Side-chain substitutions in a minibinder against a DnaA C-terminal domain protein

A tyrosine lay near the middle of the binding site, its aromatic ring set in a largely hydrophobic helical surface with a cluster of charged residues at one end. This site belonged to the chromosomal replication initiator DnaA C-terminal domain-containing protein of a Chitinophagaceae bacterium. Nothing was measured experimentally; all structures and binding effects were computational predictions.

The target sequence was: MEFNNIVQCYKDQLQSLRMFHKELVKNNLITEDLAIGSVSTSILPHRLVELVEDVFDTNIQIKNRSQSVIFGRKAAAYILKKYSQLSLNEIAKLIGVGDHTTVIYNIKTAENLMETEEWYKEKIDEIEKEIENFGKFVKE

The starting design, a minibinder of 73 residues, was: MSRRERRRERRRIRMVLDAQIGLDQEMISLLRQVLAHNAANGDSSPLTDEQAEELIRMHEESIEELERQIEEA

Modelled complex:
Amino acid sequence: MEFNNIVQCYKDQLQSLRMFHKELVKNNLITEDLAIGSVSTSILPHRLVELVEDVFDTNIQIKNRSQSVIFGRKAAAYILKKYSQLSLNEIAKLIGVGDHTTVIYNIKTAENLMETEEWYKEKIDEIEKEIENFGKFVKE
Amino acid sequence: MSRRERRRERRRIRMVLDAQIGLDQEMISLLRQVLAHNAANGDSSPLTDEQAEELIRMHEESIEELERQIEEA
Repeated sequence: MEFNNIVQCYKDQLQSLRMFHKELVKNNLITEDLAIGSVSTSILPHRLVELVEDVFDTNIQIKNRSQSVIFGRKAAAYILKKYSQLSLNEIAKLIGVGDHTTVIYNIKTAENLMETEEWYKEKIDEIEKEIENFGKFVKE
Repeated sequence: MSRRERRRERRRIRMVLDAQIGLDQEMISLLRQVLAHNAANGDSSPLTDEQAEELIRMHEESIEELERQIEEA
């Protein structure tokens, strides 16, 4: 109930922004080449990490060598690379690894796990379904 | 509602609030482009600098309120 109200408020604001942008272009105050809607639909990187942590039931920020932390961190690297605008170095900082080389290795490991481990692919699929649903939802 | 379901719902709410802040930020960006146009071309714009600056302040206040709502969620 509360969530649906916030969604409707967002959609109303998006429509207002689109109408304002169109009016500015019509009056030659700005150029026409701006894609307004795509900017507002990006999920913030730390929300992507929260989503991964929810699905893997873990906290990837701590220095813990447990299997759930390790598997979750690899998934976070993969998801951040695929769905955020962060550089590899920014991803490294966010997921708590030393440098971008470790991020590349984690991404490749996650891809391999998705190919060989059905349970891992199911968790990644759950994450991607939530991202896709959010994207459809905010685009109308 | 279970603890996990509440955590998921709060995360989903925060994601929408994040997106609303994004809309405010984009509106401010457009308004700053209007100010830049006015500076380059004089007062030829249908939207004056004072009107654009007031709208920017309103959207900045909206961002502050949304950030507070995110903290409470």

The binder met the target mainly through its first helix, which was followed by a loop and a second helix. Each mutant carried one substitution in the running best and was compared with that design.

The A19E mutant was predicted to bind far worse than the starting design. Ala19, in the binder's first helix, had rested against the target's Tyr10, and with glutamate there the binder could not be placed reliably. No new contacts could therefore be read, but a longer, charged side chain probably fitted poorly where a methyl group had met an aromatic ring.

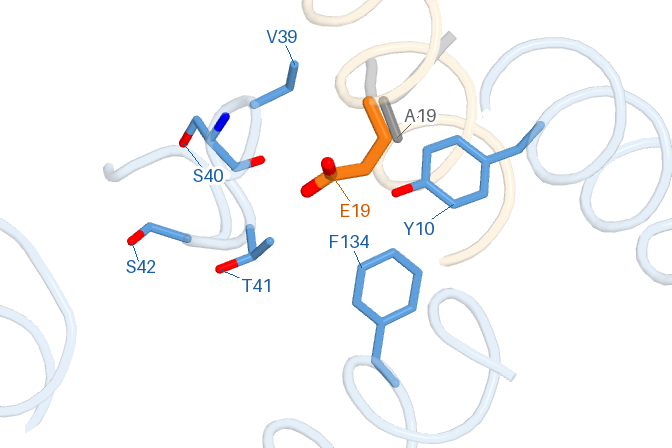
A19E is shown with target Tyr10, Val39, Ser40 and Phe134, with the old side chain in gray, the new one in orange and target residues in blue. In every panel, a dashed line is a polar contact in that particular model; the text counts only contacts that most of the models share.

E64A, in the second helix, left predicted affinity essentially unchanged. Neither glutamate nor alanine kept up any contact with the target, so the charge appeared to matter little to the interface. The substitution was not retained.

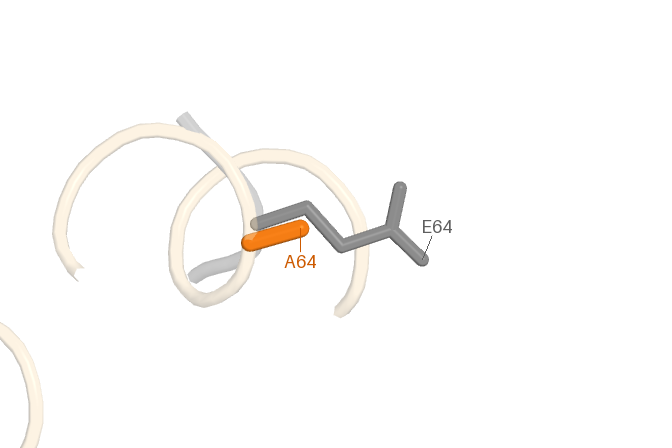
E64A is shown with no target residue near enough to be drawn.

With M15I, the modelled interaction was about as strong as before, and methionine was kept. Both side chains lay against the target's Ile43, Arg47 and Phe134, suggesting that this patch accepted either a flexible or a branched hydrophobic group from the first helix. A salt bridge between binder Arg12 and target Glu130 disappeared without evident cost.

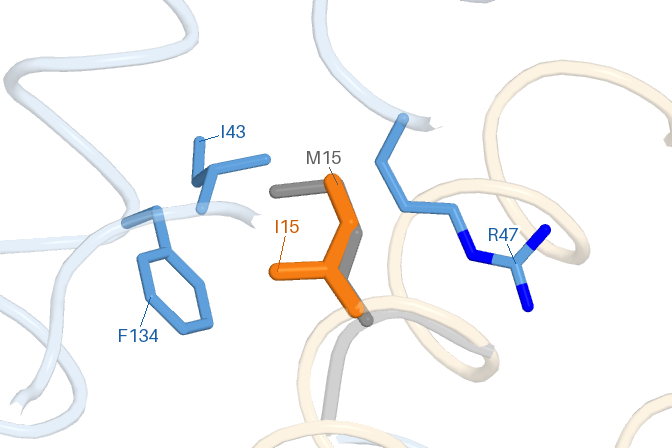
M15I is shown beside target Ile43, Arg47 and Phe134.

Predicted affinity fell sharply with D18N. In the binder's first helix, Asp18 had touched the target's Leu44 and Arg47 and formed a salt bridge with the latter, whereas the mutant gave no trustworthy binding arrangement. Because asparagine is close to aspartate in size but neutral, the loss of the negative charge probably contributed.

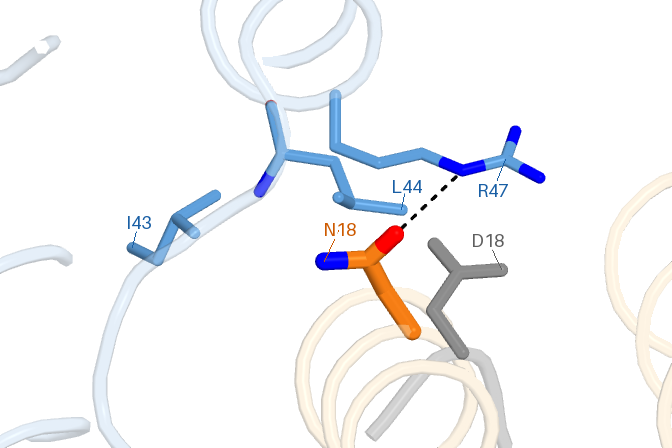
D18N is shown with target Ile43, Leu44 and Arg47.

V16L weakened the modelled interaction. Val16 of the binder's first helix had nestled among the target's Phe3, Ile6, Val7 and Phe137. Leucine kept the first three partners and exchanged Phe137 for Phe134, while the binder's distant Leu47 came against target Phe20. Both side chains are hydrophobic, so the penalty probably reflected size or shape.

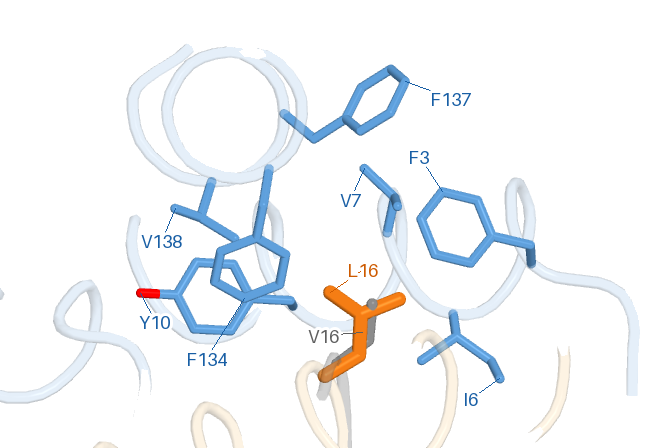
V16L is shown among target Phe3, Ile6, Val7, Phe134 and Phe137.

By the model, the L31G mutant was about as likely to bind as the running best. Leu31, late in the binder's first helix, had leaned on the target's Phe20, which glycine only grazed. Binder Leu47 now met that ring and binder Pro46 reached target Asn27, perhaps compensating, although the salt bridges from binder Arg4 and Arg12 were lost. Leucine was retained.

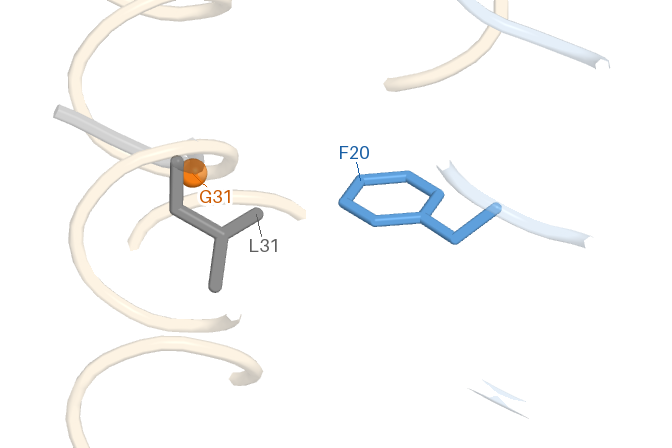
L31G is shown next to target Phe20.

The V16W mutant was predicted to bind worse. Tryptophan kept all of valine's partners and added the target's Tyr10, Phe134 and Val138, but binder Gln20 lost its hydrogen bond to target Gln13, and binder Arg4 its salt bridge to target Glu126. Together with the leucine result, this suggested a pocket suited to a compact side chain, where touching more residues did not mean fitting better.

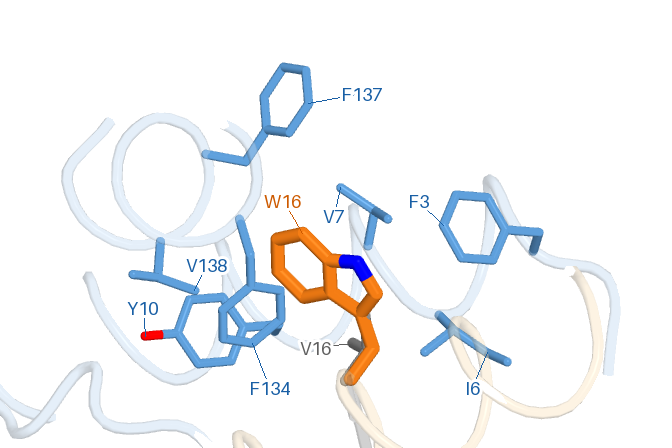
V16W is shown among target Phe3, Ile6, Val7, Tyr10, Phe134, Phe137 and Val138.

D18I made the design far less likely to bind, by the model. The aspartate's contacts with target Leu44 and Arg47 gave way to a complex too uncertain to interpret. Although a hydrophobic group might suit a neighboring leucine, isoleucine could not replace the charge pairing with arginine, and its branched shape may have added to the cost.

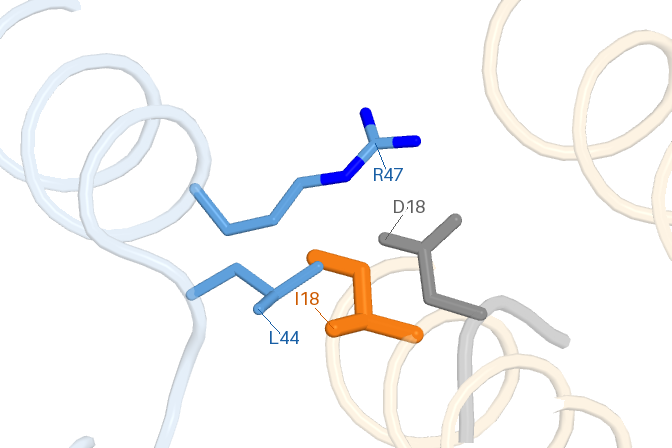
D18I is shown beside target Leu44 and Arg47.

The modelled interaction became much weaker with D18K. Again the binder had no dependable placement, so the cause could only be inferred. Lysine removed the acidic partner of the target's Arg47 and would have brought a positive charge near it, plausibly turning attraction into repulsion.

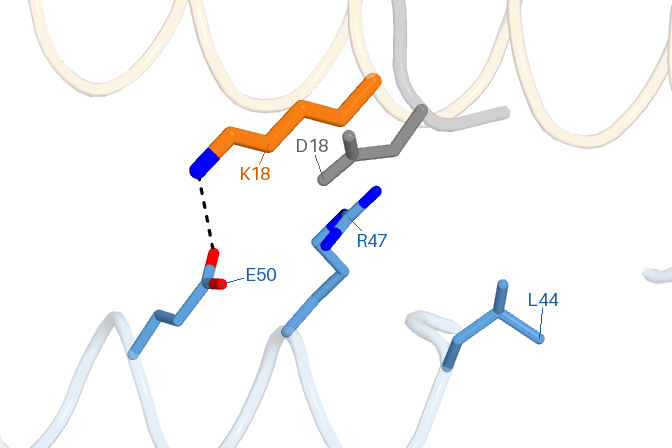
D18K is shown with target Leu44, Arg47 and Glu50.

L23Q lowered predicted affinity. Leu23, midway along the binder's first helix, had sat among the target's Tyr10, Gln13, Leu14 and Ser40. Glutamine lost Ser40 but hydrogen-bonded to the backbone of Tyr10. That bond probably did not repay the cost of placing a polar amide in partly hydrophobic surroundings, and the starting design remained the running best.

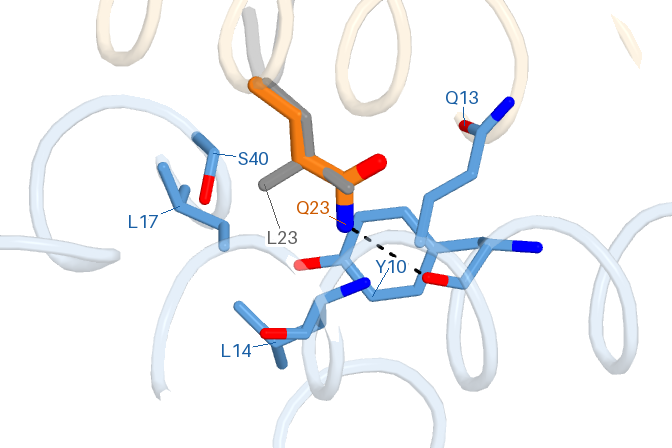
L23Q is shown among target Tyr10, Gln13, Leu14, Leu17 and Ser40.

R14F made no appreciable difference to predicted affinity and was not kept. Arg14 of the binder's first helix had lain against the target's Arg47 despite their like charges. Phenylalanine preserved that contact without the charge, while the bridge from binder Arg12 to target Glu130 was lost. Any relief of repulsion was apparently small or offset.

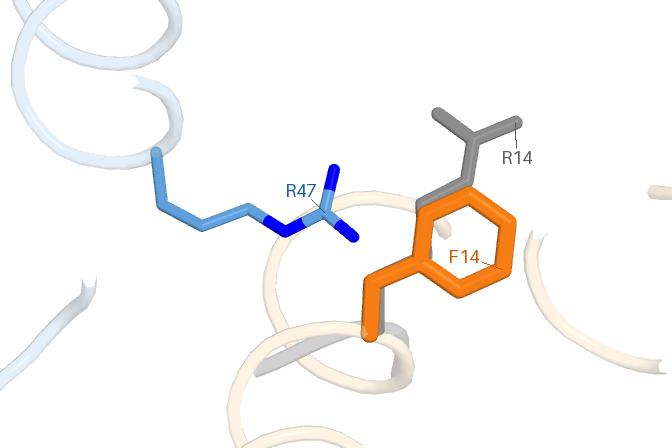
R14F is shown next to target Arg47.

Predicted affinity rose with Q20M, and this mutant became the running best. Gln20, in the binder's first helix, had contacted the target's Tyr10 and hydrogen-bonded to its Gln13. Methionine gave up that bond, stayed against Tyr10 and reached target Cys9. A flexible nonpolar chain probably suited this surface better than an amide, which is costly to remove from water. The gain came despite loss of the bridge between binder Arg12 and target Glu130.

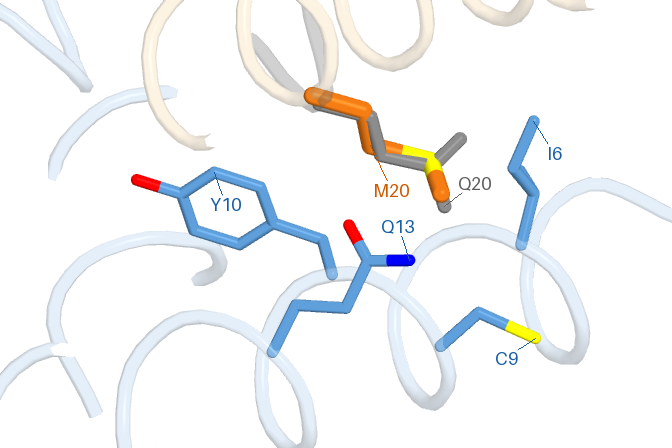
Q20M is shown with target Ile6, Cys9, Tyr10 and Gln13.

R14M, added to the design carrying Q20M, left the modelled interaction about the same and was not retained. Methionine rested on target Arg47 as arginine had. Elsewhere, binder Arg12 regained its bridge, while binder Arg4 and Arg7 lost polar contacts with target Asp54 and Asp57. Removing the like charge again brought no net benefit.

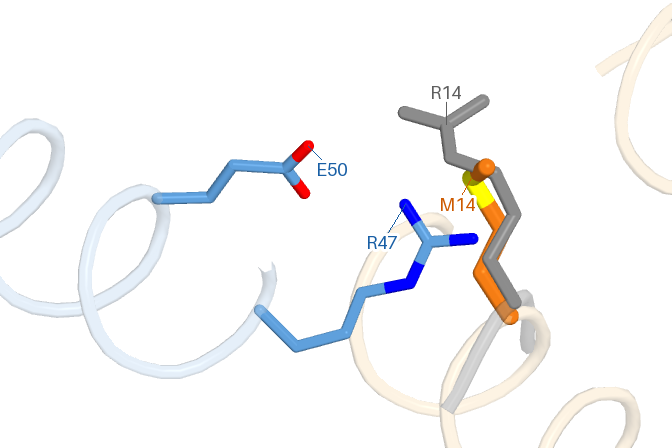
R14M is shown beside target Arg47 and Glu50.

The D18A mutant was predicted to bind worse than the running best. Alanine still touched target Leu44 and Arg47 but could form no salt bridge, supporting the inference that the charge mattered. The penalty was milder than for the earlier replacements, although the smaller side chain and the presence of binder Met20 could not be separated as explanations.

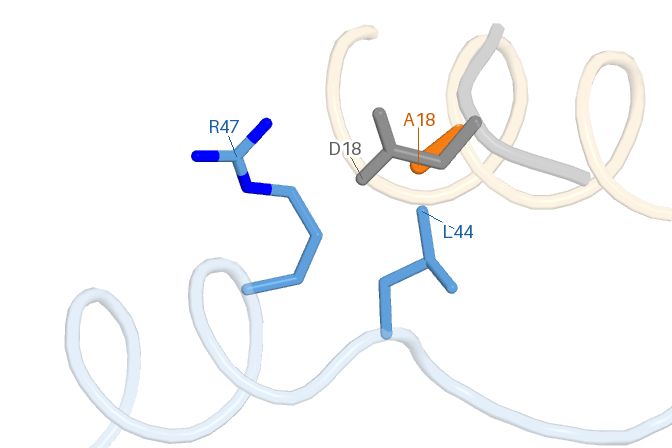
D18A is shown with target Leu44 and Arg47.

With Q69M the modelled interaction grew stronger, and the substitution joined Q20M in the running best. Gln69, near the end of the binder's second helix, had only brushed the target's Met1, whereas methionine settled against it, plausibly adding a hydrophobic contact beyond the main interface. Binder Glu26 also gained a hydrogen bond to the backbone of target Gly37, and binder Arg12 recovered its bridge, so the benefit may not have been wholly local.

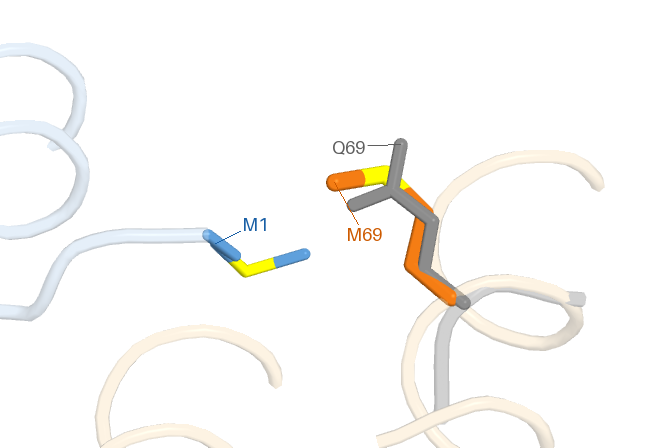
Q69M is shown next to target Met1.

Predicted affinity held steady with R14K, and arginine was kept. Lysine maintained the contact with target Arg47 while placing its own positive charge close by. Since aromatic, nonpolar and basic side chains had all fared alike, this position appeared to be permissive.

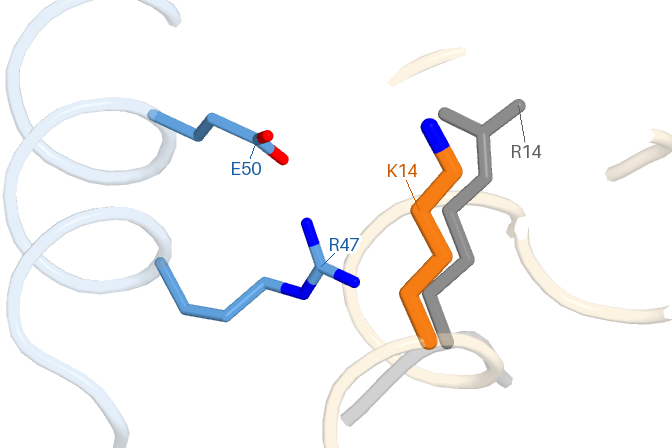
R14K is shown with target Arg47 and Glu50.

The R11L mutant was about as likely to bind as the running best, by the model, and was not carried forward. Leucine preserved the contacts that Arg11, in the binder's first helix, had made with target Glu50 and Leu51, but lost the salt bridge to Asp54. Binder Arg8 now bridged to target Asp54 and Glu126, perhaps making up the difference.

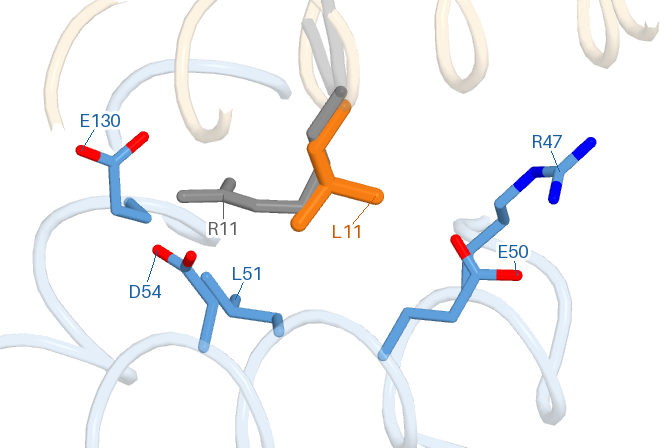
R11L is shown among target Arg47, Glu50, Leu51, Asp54 and Glu130.

The best design overall carried Q20M and Q69M. It was predicted to bind far better than the starting design, and its interface was modelled with confidence.

Its sequence was: MSRRERRRERRRIRMVLDAMIGLDQEMISLLRQVLAHNAANGDSSPLTDEQAEELIRMHEESIEELERMIEEA

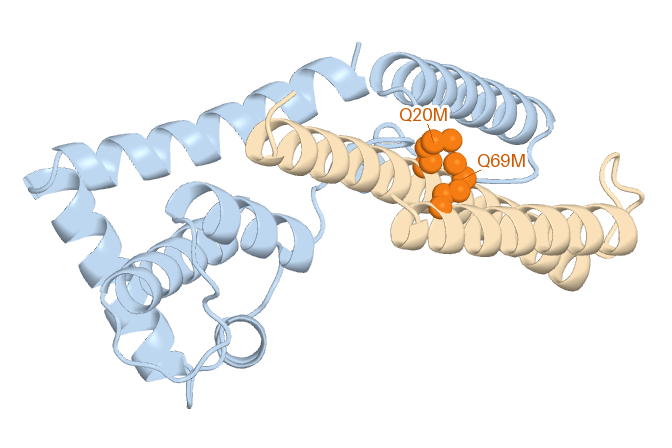
The whole final complex is shown with the target in pale blue, the binder in pale orange and the side chains introduced by Q20M and Q69M as orange spheres.

Taken together, the predictions favored a binder helix with a mostly nonpolar face and one well-placed acid, Asp18, paired with target Arg47. Around target Tyr10 they favored a small alanine at binder position 19, methionine at 20 and leucine at 23. A compact valine at 16 suited the pocket beside target Phe3, Ile6 and Val7, and methionine at 69 extended the interface to target Met1. Binder positions 11, 14, 15, 31 and 64 tolerated the substitutions tried, and individual salt bridges from the binder's N-terminal arginines appeared dispensable. The changes to avoid, by the model, were removing the negative charge at 18, enlarging the side chain at 16, placing a longer, charged residue at 19 and putting a polar amide at 20 or 23.